# A nanobody against a Pseudoalteromonas carrier domain

A phenylalanine on a short helix marked one end of the site on the target, a carrier domain-containing protein from Pseudoalteromonas luteoviolacea. All structures and binding outcomes described here came from computation, and none from experiment.

Target sequence: MINKEQVTDIVYNAICAYLDVERAELSDTSQLEDEWQLDSTEMVCVAVDMEKELGFKLRGLKFSELETISDVINEVLRIADLHEAQERAAEVV

Starting nanobody (VHH): QVQLQESGGGLVQPGGSLRLSCAASGSITPIPIMGWYRQPPGKQREWVATIILDGYGYYADSVKGRFAISRDNAKNTVYLQMNDLKPEDTAVYYCNALEGRRSSWGQGTQVTVSS

The two are predicted to dock like this:
Amino acid sequence: MINKEQVTDIVYNAICAYLDVERAELSDTSQLEDEWQLDSTEMVCVAVDMEKELGFKLRGLKFSELETISDVINEVLRIADLHEAQERAAEVV
Amino acid sequence: QVQLQESGGGLVQPGGSLRLSCAASGSITPIPIMGWYRQPPGKQREWVATIILDGYGYYADSVKGRFAISRDNAKNTVYLQMNDLKPEDTAVYYCNALEGRRSSWGQGTQVTVSS
Repeated sequence: MINKEQVTDIVYNAICAYLDVERAELSDTSQLEDEWQLDSTEMVCVAVDMEKELGFKLRGLKFSELETISDVINEVLRIADLHEAQERAAEVV
Repeated sequence: QVQLQESGGGLVQPGGSLRLSCAASGSITPIPIMGWYRQPPGKQREWVATIILDGYGYYADSVKGRFAISRDNAKNTVYLQMNDLKPEDTAVYYCNALEGRRSSWGQGTQVTVSS
């Protein structure tokens, strides 16, 4: 089971690696496009990298609604919760 | 260096369909991230769709359910199937490709949706 702290670390690590910056330069309120010039296509690239750490696909992620790093964390958490629910349902059936 | 060539634009009536193609040259291997942007008249360029190497596509809300992005890795080509076209879809459509942080852009193809 993945929690918010783990997702937060994965999101920051992936964005930091893509931008080649230190984590201290970013915050939950950092603006992805307006401040850091990360467009939707670049965020898809970041998401593919996060999947390697998460161990599942981030399909259904709503890139057009992501303005801040906090938005990314919350969206990834939503998908993680859906993924775990789907796995539990498959095990019961 | 990757070069991108769009094709398939044109004039179509509302409710009609068009299929855009974007052929990439200058790379032997399939490009990991490819996609489409568009620039409506008098507006800023906006994201339309992006496809990843395994063929899964992501879409802007305005086109989801109407547009379908696909790819042929053997031809290093990405397609955009545009159905149920509306006047607000009128724009120059640009193909893009992303390898790491290196972005490549095509010259654009005009799509006009008008009665």

Residues are numbered sequentially along each chain, without an antibody numbering scheme. That phenylalanine, target Phe63, lay near a helix bearing Thr41, Val44, Cys45 and Val48, with Tyr18 and a loop carrying Arg59 at the margins. Each design was made from, and compared with, the best so far, called the parent sequence.

## The helix face around Val44

Design 1, I52V/Y58F, moved predicted binding upward. In CDR2, the smaller Val52 still packed against target Val48. Binder Phe58 kept the tyrosine's contacts with target Val44 and Phe63 and added Leu61. A ring without a hydroxyl may suit this nonpolar patch, although the effects of the two swaps could not be separated. Both entered the parent sequence.

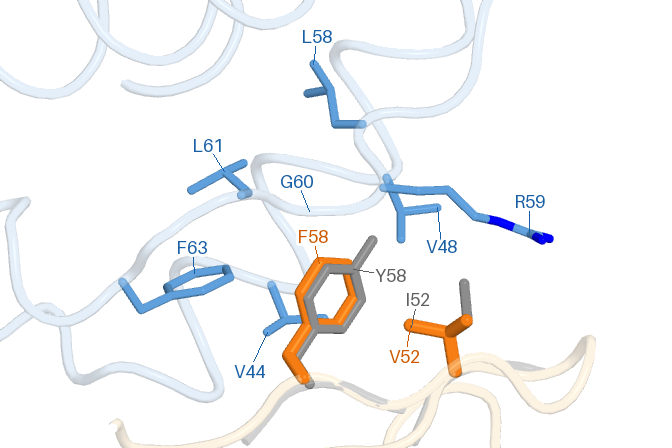
Y58F and I52V near target Val44, Val48, Leu61 and Phe63, with old side chains gray, new ones orange and target residues blue. The close-ups each come from a single predicted structure, whose polar contacts are dashed; a bond that most other predictions lack is treated as absent in the text.

Design 2 examined I33R/T50I, and modelled binding was greatly diminished. Ile33 in CDR1 had rested on target Cys45, while Thr50 in CDR2 had touched target Val44 and hydrogen-bonded to Thr41. The variant had no reliable binding pose. A long, charged arginine may fit poorly against cysteine, and isoleucine lacks threonine's hydroxyl.

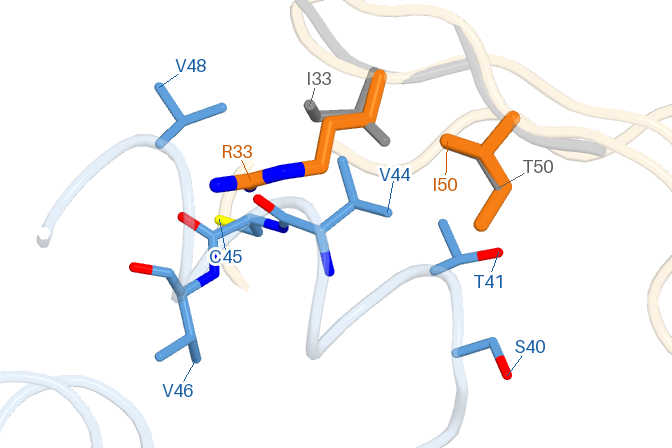
I33R and T50I overlaid on the parent pose, near target Thr41, Val44 and Cys45.

Design 3, F58L/N96V, was flagged as probably far looser than the parent sequence. Binder Phe58 had covered target Val44, Leu61 and Phe63, whereas Asn96 in CDR3 had only grazed target Thr41. No dependable complex emerged. Leucine is hydrophobic but may lack the broad, flat surface this patch needs.

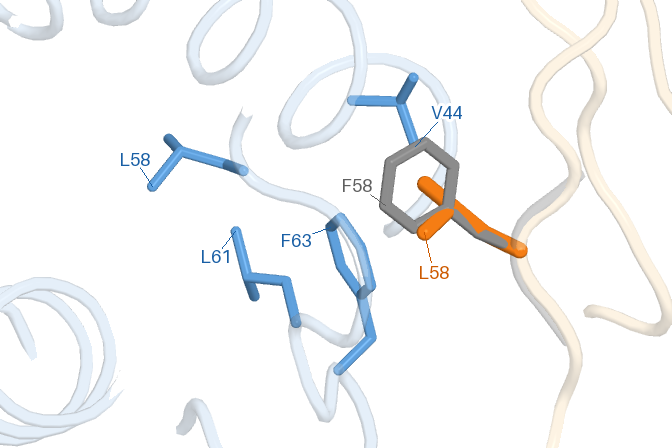
F58L overlaid on the parent pose, near target Val44, Leu61 and Phe63.

The predicted affinity of design 4, I33V/F58Y, trailed that of the parent sequence. Binder Val33 still met target Cys45. Binder Tyr58 kept target Val44 and Phe63, lost Leu61 and hydrogen-bonded to the backbone of Leu58. Binder Thr50 gained packing on target Thr41, but binder Asp61 came close to the similarly charged target Glu65. Lost ring packing and charge repulsion may have outweighed the gains.

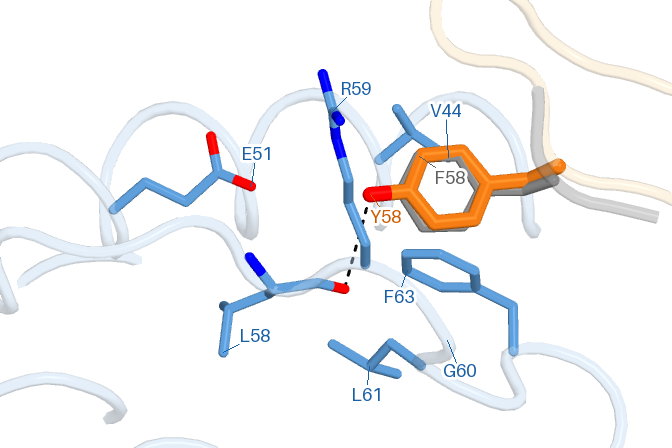
F58Y near target Val44, Leu58, Leu61 and Phe63.

## CDR2 and the Arg59 loop

For design 5, I33V/Y56G, binding was expected to be stronger than the parent's. Binder Val33 again lay against target Cys45. Glycine at CDR2 position 56 gave up the tyrosine's packing on target Arg59 and its hydrogen bond to the Gly60 backbone. Binder Phe58 now reached target Val48 and Arg59, and binder Asp61 met target Lys62.

Hydrogen bonds from binder Tyr37, Thr50 and Arg101 were lost, to target Asp39, Thr41 and the Tyr18 backbone respectively. Removing one bulky ring may have let Phe58 settle more fully onto the helix, a benefit that apparently exceeded those losses. Both swaps were carried forward.

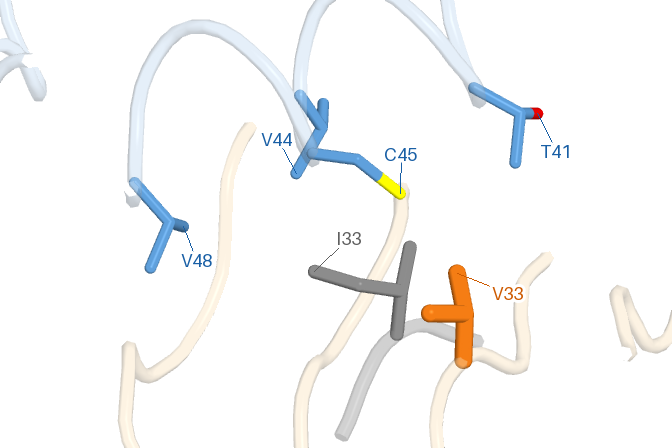
I33V near target Thr41, Val44, Cys45 and Val48.

With design 6, F58N/N96S, predicted binding went sharply downward. Binder Phe58 had spanned target Val44, Ala47, Val48, Arg59 and Phe63, while binder Asn96 had been marginal. The variant could not be placed with confidence. A small polar amide is a plausible mismatch for that largely nonpolar surface, though N96S may also have contributed.

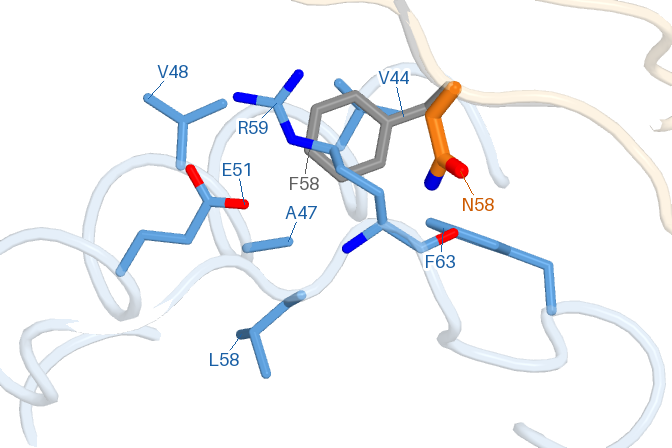
F58N overlaid on the parent pose, near target Val44, Ala47, Val48 and Phe63.

Design 7 tested P32F/G57E, which enhanced modelled binding. Position 32 in CDR1 had no consistent target contact as either proline or phenylalanine. Position 57 in CDR2 only brushed target Arg59 before and after. Glutamate could offer some attraction to that arginine, but no salt bridge appeared, and the contacts did not explain the gain. Both swaps joined the parent sequence.

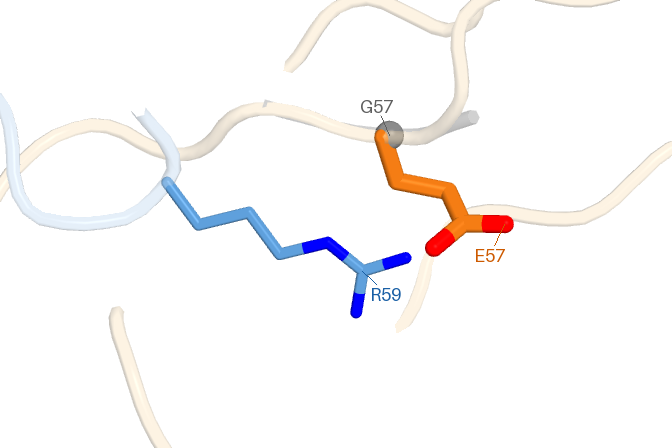
G57E beside target Arg59.

## CDR3 and the surface near Tyr18

Design 8, E57W/R101L, was probably much looser than the parent sequence, according to the prediction. Binder Glu57 had been peripheral. Arg101 in CDR3, however, had packed on target Tyr18, hydrogen-bonded to the backbones of Trp36 and Gln37, and formed a salt bridge with Glu42. Leucine can supply none of those polar side-chain interactions, which may explain why no credible pose was found.

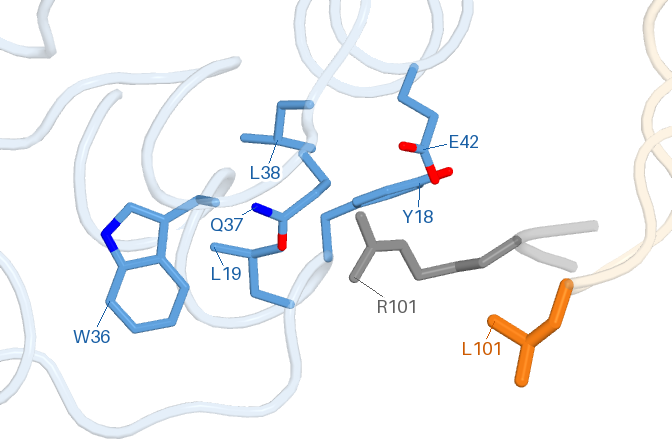
R101L overlaid on the parent pose, near target Tyr18, Trp36, Gln37 and Glu42.

The computed affinity of design 9, N96G/G100T, fell far short of the parent's. These CDR3 residues had only skimmed target Thr41 and Tyr18 respectively, so direct contacts did not account for the loss of a reliable pose. Adding a glycine at one point and removing one at another may have reshaped the loop that presents Arg101.

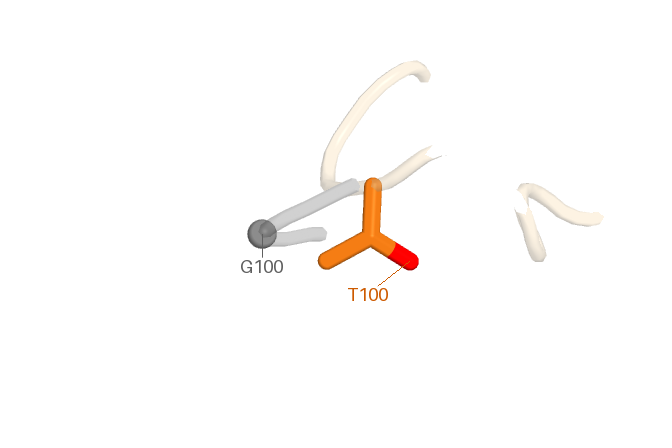
G100T overlaid on the parent pose, with no target residue close enough to be drawn.

Design 10, E57D/R101Y, was expected to bind far more weakly than the parent sequence. Its position on the target was uncertain. Aspartate preserved the charge of binder residue 57, near target Arg59, but tyrosine at binder position 101 could not reproduce the salt bridge to target Glu42. Like design 8, this suggested a need for arginine, although both designs also altered position 57.

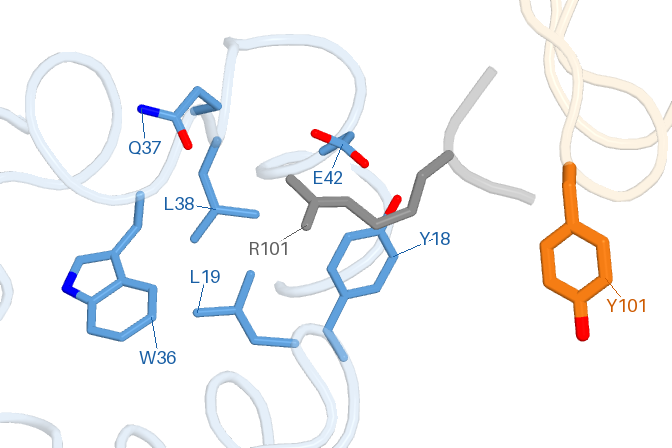
R101Y overlaid on the parent pose, near target Tyr18, Trp36, Gln37 and Glu42.

For design 11, Y59F/L98F, the predicted direction was steeply downward. Tyr59 in CDR2 had made only glancing contact with target Phe63, and Leu98 in CDR3 had packed on target Thr41. No trustworthy pose remained. A rigid ring at position 98 may have crowded the start of the target helix, though the lost hydroxyl at 59 could also have mattered.

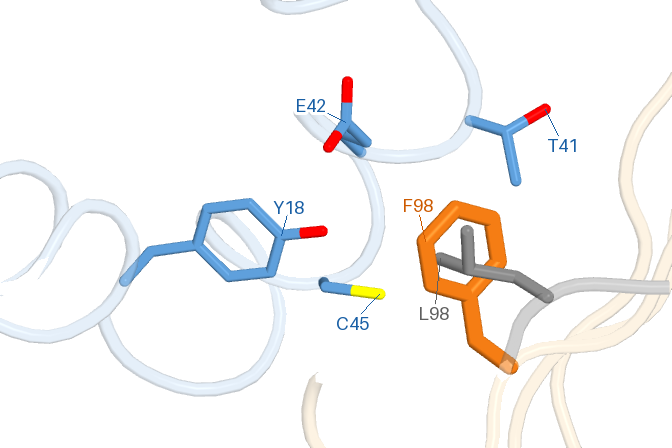
L98F near target Tyr18, Thr41, Glu42 and Cys45.

## The helix from Thr41 to Glu51

Design 12 introduced T50Y/E57M, and modelled binding was much reduced. Binder Thr50 had sat against target Val44, where a tyrosine may simply be too large. Methionine also removed the binder's negative charge near target Arg59. With no well-defined complex, neither explanation could be checked.

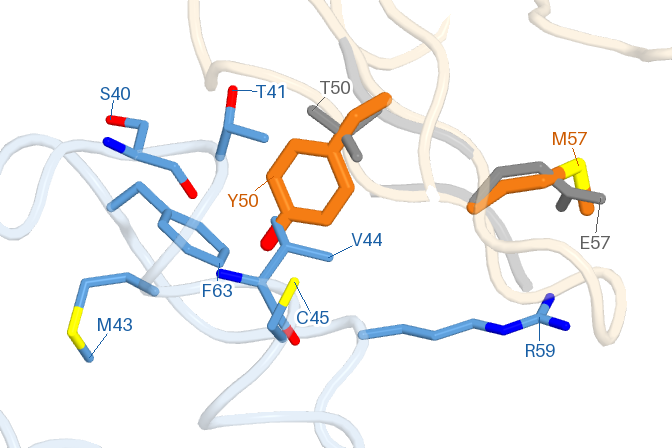
T50Y and E57M overlaid on the parent pose, near target Thr41, Val44, Arg59 and Phe63.

Design 13, V33Q/Y59L, was flagged as likely to be far looser than the parent sequence. Binder Val33 had packed on target Cys45, binder Tyr59 had lain at the edge of target Phe63, and the variant found no convincing pose. Glutamine, like arginine earlier, put a longer, polar side chain at position 33, where a compact nonpolar one seemed better suited.

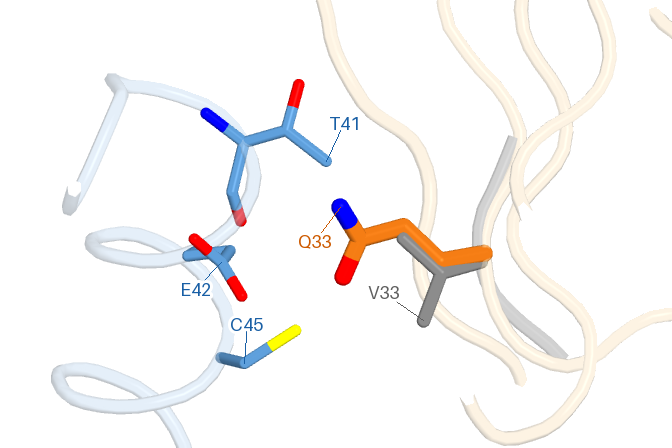
V33Q overlaid on the parent pose, near target Thr41, Glu42 and Cys45.

The affinity predicted for design 14, G55S/F58G, lagged far behind the parent's. Gly55 in CDR2 had lightly touched target Val48 and Glu51. Glycine at binder position 58 removed the entire ring that had covered target Val44, Ala47, Val48 and Phe63. This was the likelier reason that the design could not be positioned reliably.

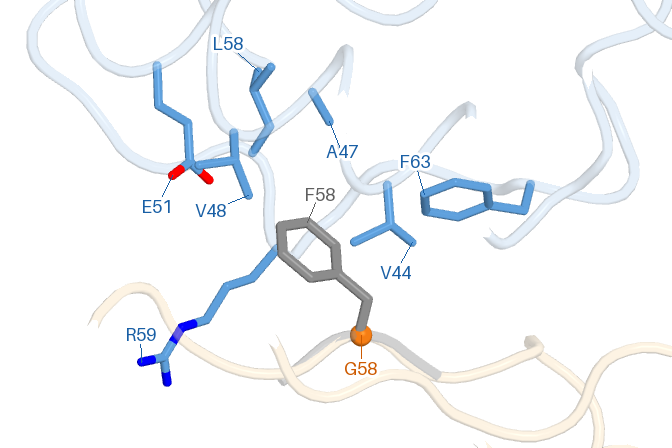
F58G overlaid on the parent pose, near target Val44, Ala47, Val48 and Phe63.

For design 15, T50V/G100M, binding was expected to be much weaker, and no dependable pose was obtained. Valine is close to threonine in shape, and binder Thr50 had only been packing on target Val44, so that contact offered little explanation. The lost hydroxyl may have had a structural role, or replacing binder Gly100, beside target Tyr18, may have strained CDR3.

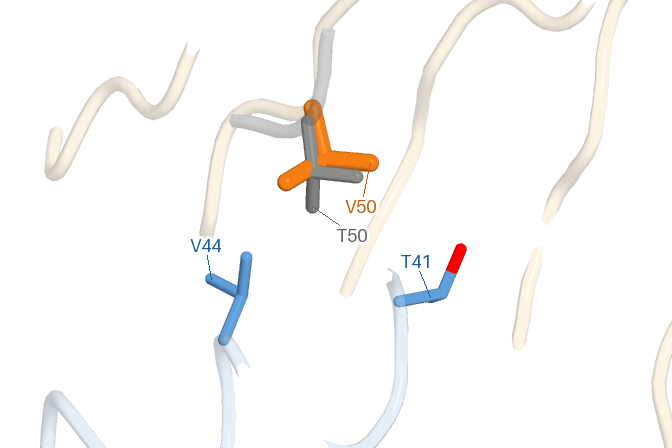
T50V overlaid on the parent pose, near target Thr41 and Val44.

Design 16, V33I/F58Y, sent predicted binding sharply downward. Binder Ile33 added target Thr41 and Val44 to its Cys45 contact. Binder Tyr58 kept target Val44 and Phe63 and hydrogen-bonded to Glu51, but lost Ala47 and Val48. Framework Trp47 also lost contact with target Val44. The new contacts apparently did not compensate for disturbed aromatic packing along the helix.

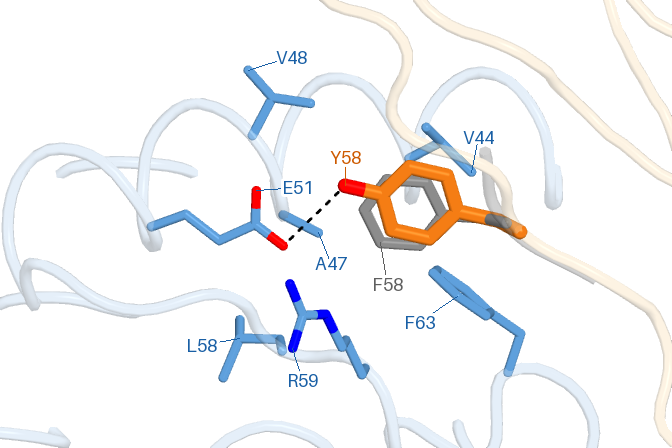
F58Y near target Val44, Ala47, Val48, Glu51 and Phe63.

Design 17 examined N96S/G100F, which greatly diminished modelled binding. Binder Asn96 and Gly100 had scarcely reached target Thr41 and Tyr18, so their contacts did not explain the absence of a reliable pose. Every design that altered either residue had fared badly, hinting at roles in CDR3 shape, although neither was changed alone.

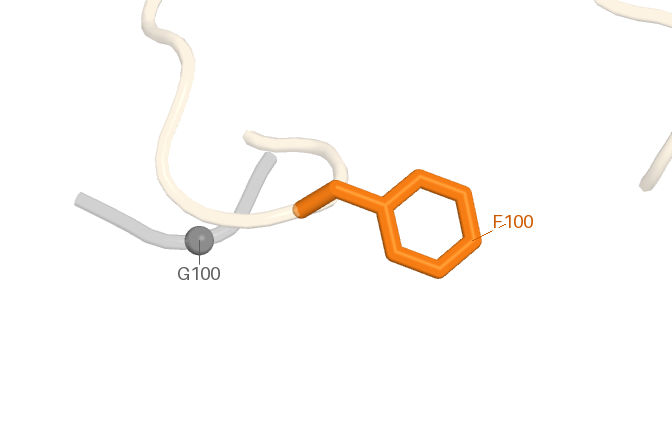
G100F overlaid on the parent pose, with no target residue close enough to be drawn.

Design 18, G56Y/F58Y, was predicted to be far looser than the parent sequence. Binder Gly56 had made no lasting contact, and the restored tyrosine packed on target Lys57. Binder Tyr58 retained target Val44, Val48 and Phe63 and hydrogen-bonded to Glu51, but lost Ala47. Binder Val52 also lost its hold on target Val48, suggesting that the tyrosines shifted CDR2 on the helix.

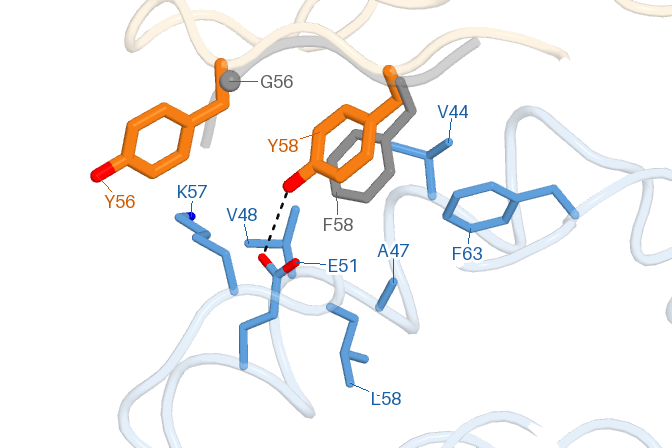
F58Y and G56Y near target Val44, Val48, Glu51, Lys57 and Phe63.

## The interface as a whole

The best overall was design 7, which carried P32F/I33V/I52V/Y56G/G57E/Y58F relative to the start. Its predicted binding was far better than the starting nanobody's, and its interface was modelled with confidence.

Final sequence: QVQLQESGGGLVQPGGSLRLSCAASGSITPIFVMGWYRQPPGKQREWVATIVLDGGEFYADSVKGRFAISRDNAKNTVYLQMNDLKPEDTAVYYCNALEGRRSSWGQGTQVTVSS

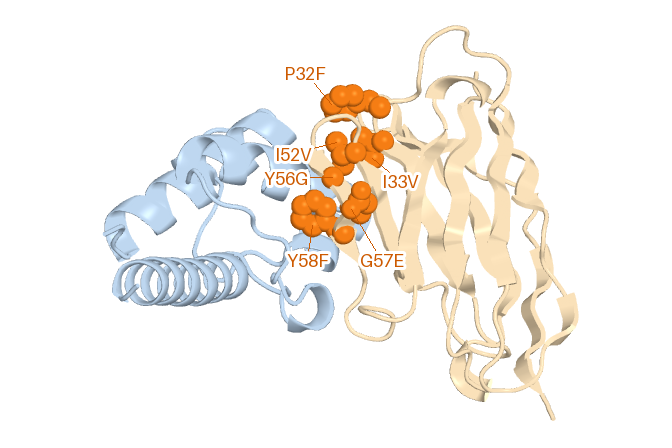
The whole final complex, with the target pale blue, the binder pale orange and side chains that differ from the start shown as orange spheres.

The predictions favored close nonpolar packing along the target helix. Binder Phe58 covered target Val44, Ala47, Val48 and Phe63, and framework Trp47 met target Ser40, Val44 and Phe63. Compact side chains filled in around them, with binder Val33 on target Cys45, Thr50 on Val44, Val52 on Val48 and Leu98 on Thr41.

Polar contacts bordered this core. Binder Arg101 lay on target Tyr18 and engaged Glu42 and the Trp36 and Gln37 backbones. Framework Tyr37 hydrogen-bonded to target Thr41, while framework Asp61 met target Lys62 and Ser64.

Because swaps were always paired, the preferences at single positions remained inferences. On the binder, the predictions favored phenylalanine at 58, arginine at 101, threonine at 50, valine at 33 and 52, and glycine at 56, with Asn96 and Gly100 left intact. They disfavored long polar side chains facing target Cys45, added bulk at binder positions 50 and 98, and either losing the ring at binder position 58 or giving it a hydroxyl, even when that hydroxyl gained a hydrogen bond.